# Mutating a minibinder against a DUF3136 domain-containing protein

The target was a DUF3136 domain-containing protein from Cyanobacteriota.

Target sequence: MLTAGKVPTIGDLEAGFSTYCQALRRLVAEGRDVESIRRTLCWDYLSRLHTSIPQSYRSPDDLLQRYKRNPTPTRSN

Starting binder sequence: SSEEELEKVFEFILLVFGAKGKREKRIVRELKRKVMKARKEGSKKKIEKAIEEFERKMPSSMREKRNLAVSALRKVLEAEEGLFN

Structure prediction before any mutation:
Amino acid sequence: MLTAGKVPTIGDLEAGFSTYCQALRRLVAEGRDVESIRRTLCWDYLSRLHTSIPQSYRSPDDLLQRYKRNPTPTRSN
Amino acid sequence: SSEEELEKVFEFILLVFGAKGKREKRIVRELKRKVMKARKEGSKKKIEKAIEEFERKMPSSMREKRNLAVSALRKVLEAEEGLFN
Repeated sequence: MLTAGKVPTIGDLEAGFSTYCQALRRLVAEGRDVESIRRTLCWDYLSRLHTSIPQSYRSPDDLLQRYKRNPTPTRSN
Repeated sequence: SSEEELEKVFEFILLVFGAKGKREKRIVRELKRKVMKARKEGSKKKIEKAIEEFERKMPSSMREKRNLAVSALRKVLEAEEGLFN
């Protein structure tokens, strides 16, 4: 572990969950290949949330499948 | 690799803000250009100025998303500085 101020904590990531989901949904809607999507920041952060608190946060693999079935982004800001 | 990490952050910021329209895409692209130039110059002051301009130009209704974007960007930039200190 390097320094605490340079790596986001799980608490830091929890605040962004909805935004990371929106980003993932947009990547899917753009038709990006899965390998490319897996290298994104939002994928990394969603993966960390799911690994840490799986009962509270769906995996990015599960979210990917859900968004492929329903590719329309949410309308709210 | 630190440049790769910065590219991931700017891609994320563009995904979040660029869906709003061309104005927001331009603001994010300007943020990227100014931060990358200031980083090559080693100027923390210019990086902070670029971030402040980004924060000022985005509407207050997006404050939480701005805070997430700026936090992600700062963490990568600070990790880079830690490697050289």

All structures and outcomes described here are computed predictions, and none was measured in an experiment.

## 1. E11I

The first candidate, E11I in binder helix 1, was predicted to weaken binding greatly. The glutamate had formed a salt bridge with target R32, whereas isoleucine found no lasting partner. The cost could have come from losing that pairing or from placing a branched hydrocarbon in polar surroundings; the contacts did not distinguish the two. The starting design remained the reference.

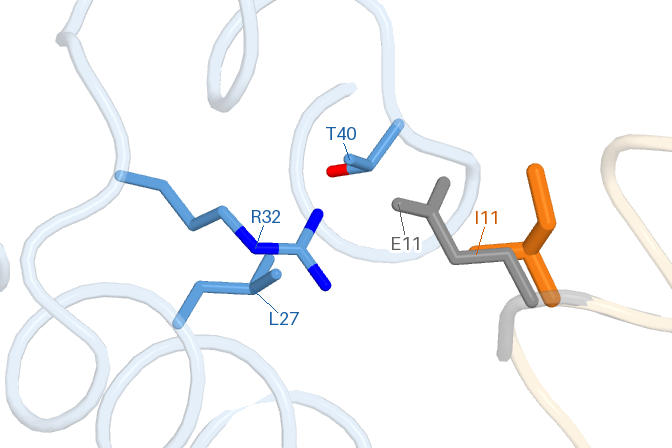
E11I beside target L27, R32 and T40, with the old side chain in gray, the new one in orange and target residues in blue. The close-ups each come from a single predicted structure, whose polar contacts are dashed; the discussion ignores those that don't recur across predictions.

## 2. F12Y

Predicted affinity decreased sharply with F12Y, also in helix 1. The phenylalanine had nestled among target T19, Y20, A23 and L41, and with tyrosine the binder could not be placed reliably. This largely nonpolar pocket probably had no room or hydrogen-bonding partner for a hydroxyl. The reference kept F12.

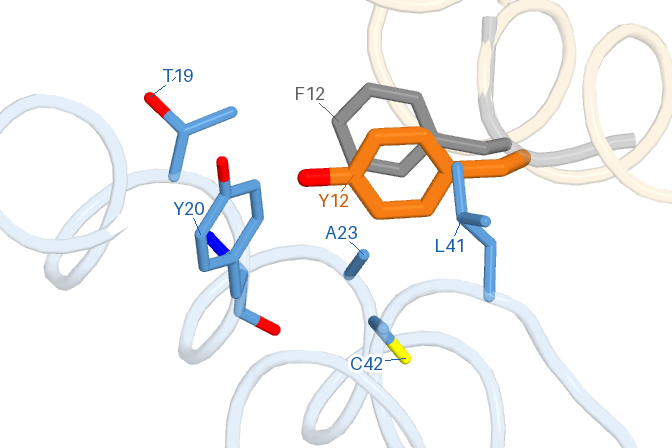
F12Y superimposed on the earlier design's pose, with target T19, Y20, A23, L41 and C42.

## 3. K75N

K75N, in helix 4, was predicted to improve binding and became the reference. The lysine had lain along the target loop at K6, V7 and P8 and formed a salt bridge with target D12, while asparagine rested only against K6. A thinner set of contacts did not explain the gain, although removing a long, flexible cation from beside the target's K6 may have helped.

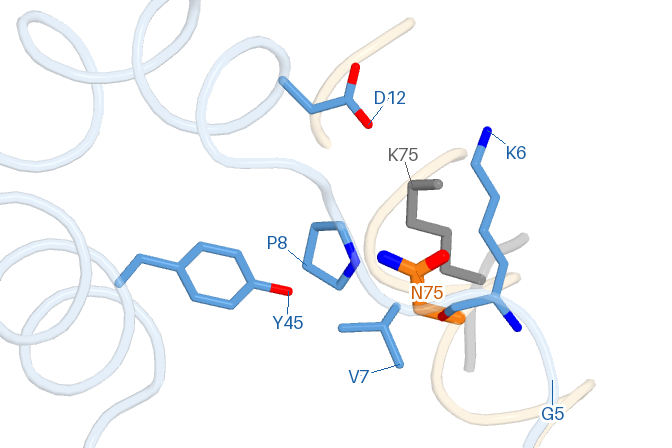
K75N with target G5, K6, V7, P8, D12 and Y45.

## 4. L68V

Shortening a helix 4 side chain with L68V was computed to be favorable. Valine kept the leucine's contacts with target G16 and T19 and added Y20. Elsewhere, binder V9, F12 and E78 picked up target L41, C42 and K6, respectively, while binder N75 let go of K6. The smaller residue seemed to let both helices settle more snugly. The reference now carried L68V/K75N.

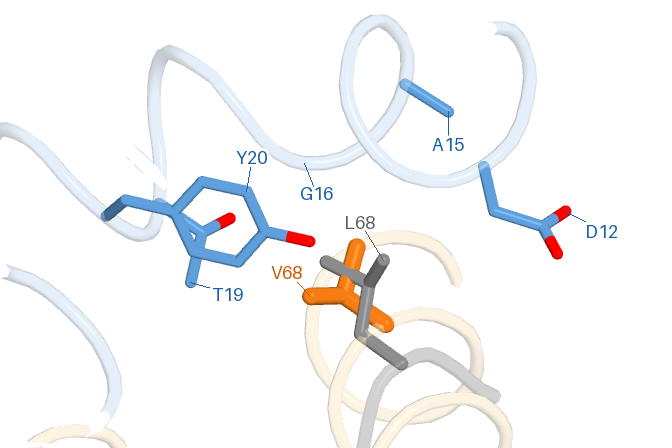
L68V with target D12, A15, G16, T19 and Y20.

## 5. A72M

A72M, one turn further along helix 4, was predicted to impair binding severely. Alanine had only grazed target Y45. Methionine pressed against both L41 and Y45, but the binder shifted, and its F12, V68 and E78 lost target L41, Y20 and K6, respectively. The longer side chain apparently acted as a wedge, and it was not kept.

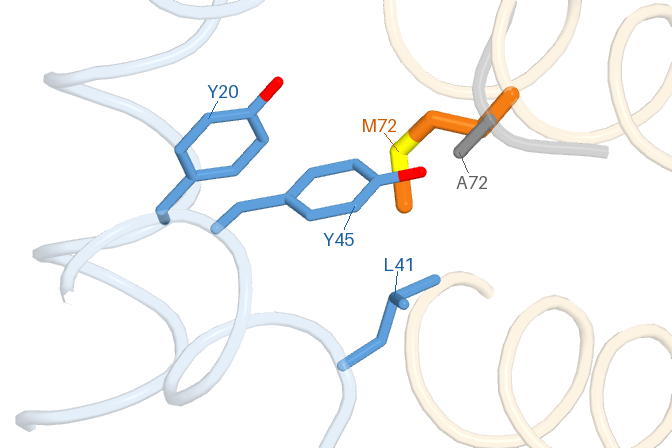
A72M with target Y20, L41 and Y45.

## 6. K8A

With K8A in helix 1, predicted affinity decreased. The lysine had donated a hydrogen bond to the backbone of target R39, which alanine, just brushing target L41, could not do. A new contact between binder A79 and target G5 presumably did not make up for it, and the reference was unchanged.

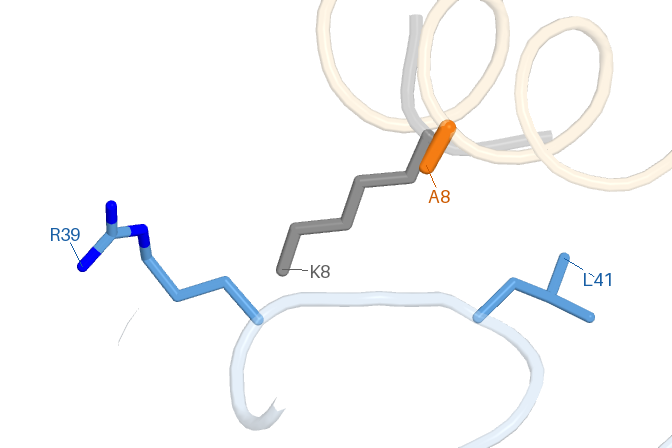
K8A with target R39 and L41.

## 7. K8L/F12W/L15M/N75W

The combination K8L/F12W/L15M/N75W was predicted to be very harmful and was dropped. In the reference, binder K8 bonded to the backbone of target R39, F12 filled its pocket, L15 lay against target A23, R26 and L27, and N75 met target P8. The candidate had no dependable binding arrangement. An oversized tryptophan in the pocket was a plausible cause, but no single mutation could be blamed.

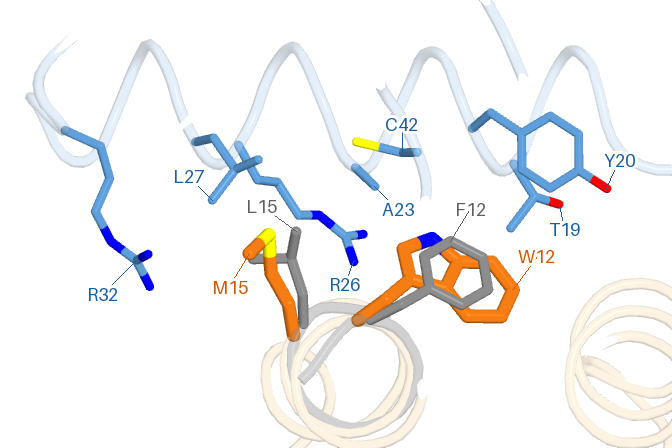
F12W and L15M superimposed on the earlier design's pose, with target T19, Y20, A23, R26, L27, R32 and C42.

## 8. L15F/V16F/V68F/S71T

L15F/V16F/V68F/S71T was computed to be strongly unfavorable, leaving the reference as it was. Binder L15, V16 and V68 had covered the target helix between G16 and L27, with backbone hydrogen bonds linking the first two to target R26, while binder S71 skimmed target D12. The mutated binder's position was too uncertain to assign contacts. The added rings may together have overcrowded a surface that suited smaller aliphatic groups.

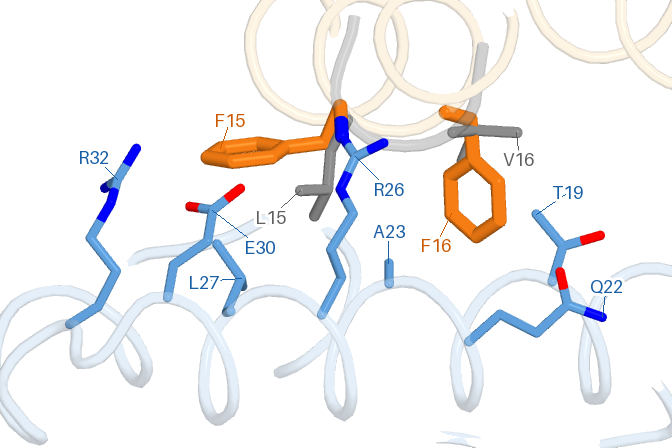
L15F and V16F with target T19, Q22, A23, R26, L27, E30 and R32.

## 9. A79Y

Near the end of helix 4, A79Y was predicted to be harmless but of no clear benefit. Tyrosine preserved the alanine's contact with target K6 and also reached G5. This edge of the interface seemed to have room for a ring without rewarding it, so the reference kept alanine.

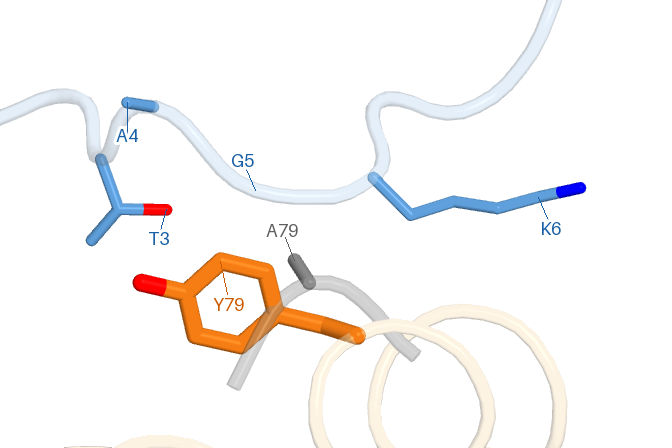
A79Y with target T3, A4, G5 and K6.

## 10. I13M/A19P/S71K/A79S

I13M/A19P/S71K/A79S was predicted to strengthen binding, and all four mutations entered the reference. In helix 1, proline sat against target R26, which A19 had scarcely reached, while position 13 made no persistent target contact before or after. In helix 4, K71 turned a glancing approach to target D12 into a firmer contact, and S79 stayed against target K6.

Proline's compact ring and a positive charge near an aspartate were both reasonable sources of the gain, but neither was examined alone.

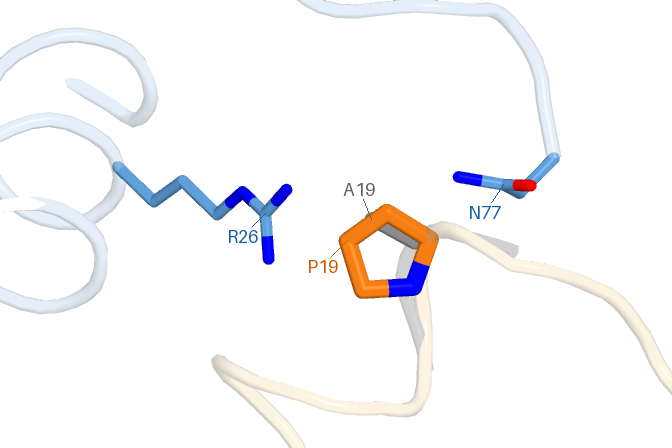
A19P with target R26 and N77.

## 11. R74Y

Predicted affinity was essentially unchanged by R74Y in helix 4. Arginine had no regular partner on the target, and tyrosine reached L2. A contact so close to the target's N terminus, which may be mobile, was perhaps worth little. The mutation was not carried forward.

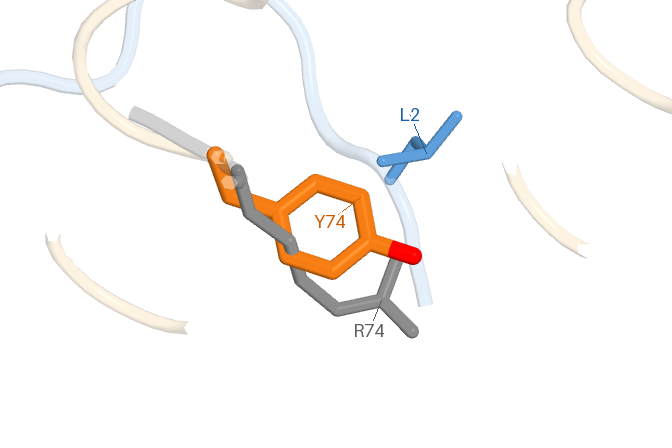
R74Y with target L2.

## 12. F12S

F12S was predicted to weaken binding drastically and was discarded. The ring had spanned target T19, Y20, A23, L41 and C42, and without it no convincing complex emerged. A small polar serine would leave that pocket mostly empty. Together with F12Y, this suggested that the site depended on both the size and the nonpolar character of phenylalanine.

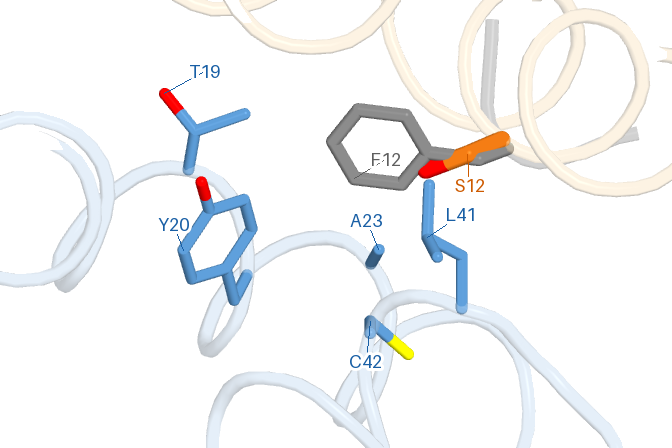
F12S with target T19, Y20, A23, L41 and C42.

## 13. K65Q

K65Q, in helix 4, was computed to be about neutral. The lysine's hydrogen bond to target Q22 gave way to glutamine packing against T19, and binder K71 gained a salt bridge with target D12. These changes may have offset one another, or each may have mattered little. The reference retained K65.

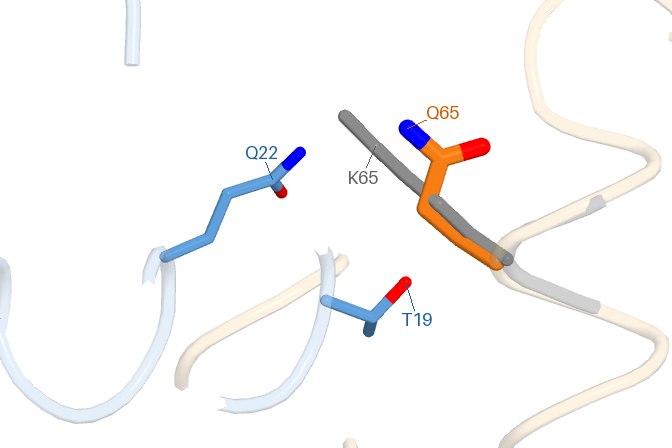
K65Q with target T19 and Q22.

## 14. E11Q/L15R/A72M/N75E

Predicted affinity decreased steeply for E11Q/L15R/A72M/N75E, so the reference stood. Binder Q11 lost the salt bridge to target R32. Binder R15 kept target R26 and L27 and paired with E30, but left A23 and brought its positive charge near R32. Binder E75, still against target P8, likewise put a negative charge near D12.

Binder M72 again met target L41 and Y45, and again F12 lost L41. The hydrogen bond from binder K8 to target R39 also disappeared, although binder K65 gained target T19 and K71 formed a salt bridge with D12. Repulsion and crowding probably both contributed, but only A72M had also been tried alone.

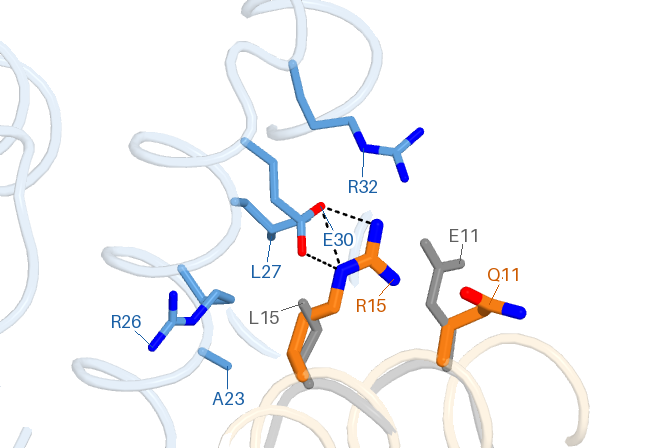
L15R and E11Q with target A23, R26, L27, E30 and R32.

## 15. P19A/V68L/K71S/N75K

Restoring four starting residues with P19A/V68L/K71S/N75K was predicted to impair binding greatly. Binder A19 still met target R26 and added a backbone hydrogen bond to target R75. Binder K75 lay against target K6 and P8 and recovered its salt bridge with D12, while S71 lost touch with the target.

Binder L68 contacted the same residues as valine had, yet V9 and F12 lost target L41 and C42. Those contacts had arrived with L68V, hinting that leucine held helix 1 slightly away, though the other mutations could have shared the blame. The candidate was set aside.

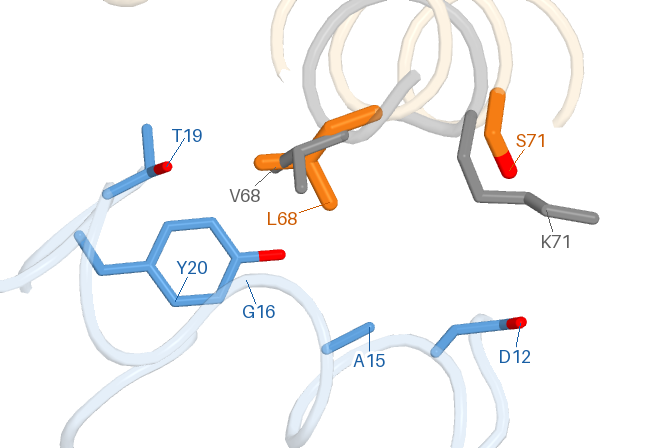
V68L and K71S with target D12, A15, G16, T19 and Y20.

## 16. E11S

E11S was predicted to be harmless, though it did not displace the reference. Serine made no sustained target contact, so the salt bridge to target R32 vanished, and binder K8 also lost its hydrogen bond to target R39. Both therefore seemed dispensable in this background. The penalty for E11I may have reflected isoleucine itself or the earlier design it was placed in.

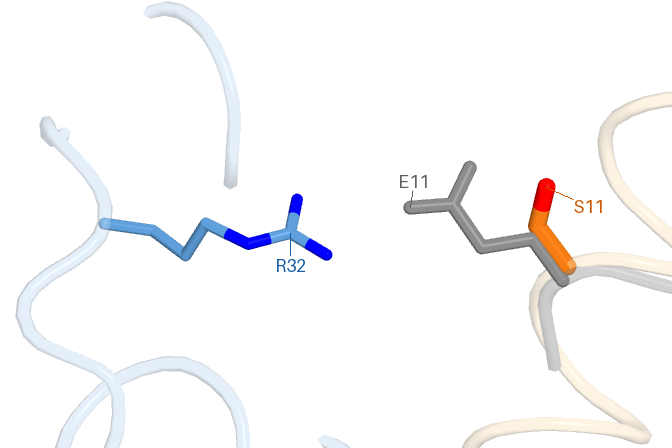
E11S with target R32.

## The final design and what the target wants

The best design was candidate 10, which carried I13M/A19P/L68V/S71K/K75N/A79S relative to the start. It was predicted to bind far more strongly than the starting binder, and its interface was modelled with confidence.

Final binder sequence: SSEEELEKVFEFMLLVFGPKGKREKRIVRELKRKVMKARKEGSKKKIEKAIEEFERKMPSSMREKRNVAVKALRNVLESEEGLFN

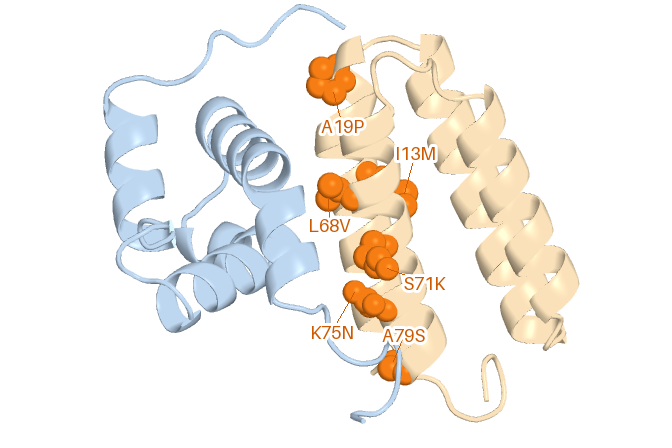
The whole final complex, with the target in pale blue, the binder in pale orange and side chains that differ from the start as orange spheres.

The predictions favored a closely fitted nonpolar core built from binder helices 1 and 4. At its center was phenylalanine at position 12, against target T19, Y20, A23, L41 and C42. The aliphatic V9, L15, V16 and V68 surrounded it, with valine preferred to leucine at 68 and alanine to methionine at nearby 72.

Around the rim, they favored lysine over alanine at binder position 8 and asparagine over lysine at 75. Binder P19 against target R26 and K71 against target D12 were supported only as a group with M13 and S79. Position 11 accepted glutamate or serine, and positions 65, 74 and 79 each tolerated a substitution without gain.

The predictions argued against replacing F12, putting isoleucine at 11 or adding bulk at 72. Less certainly, since the mutations came in combinations, they also disfavored extra aromatic rings in the core and like charges beside target R32 or D12.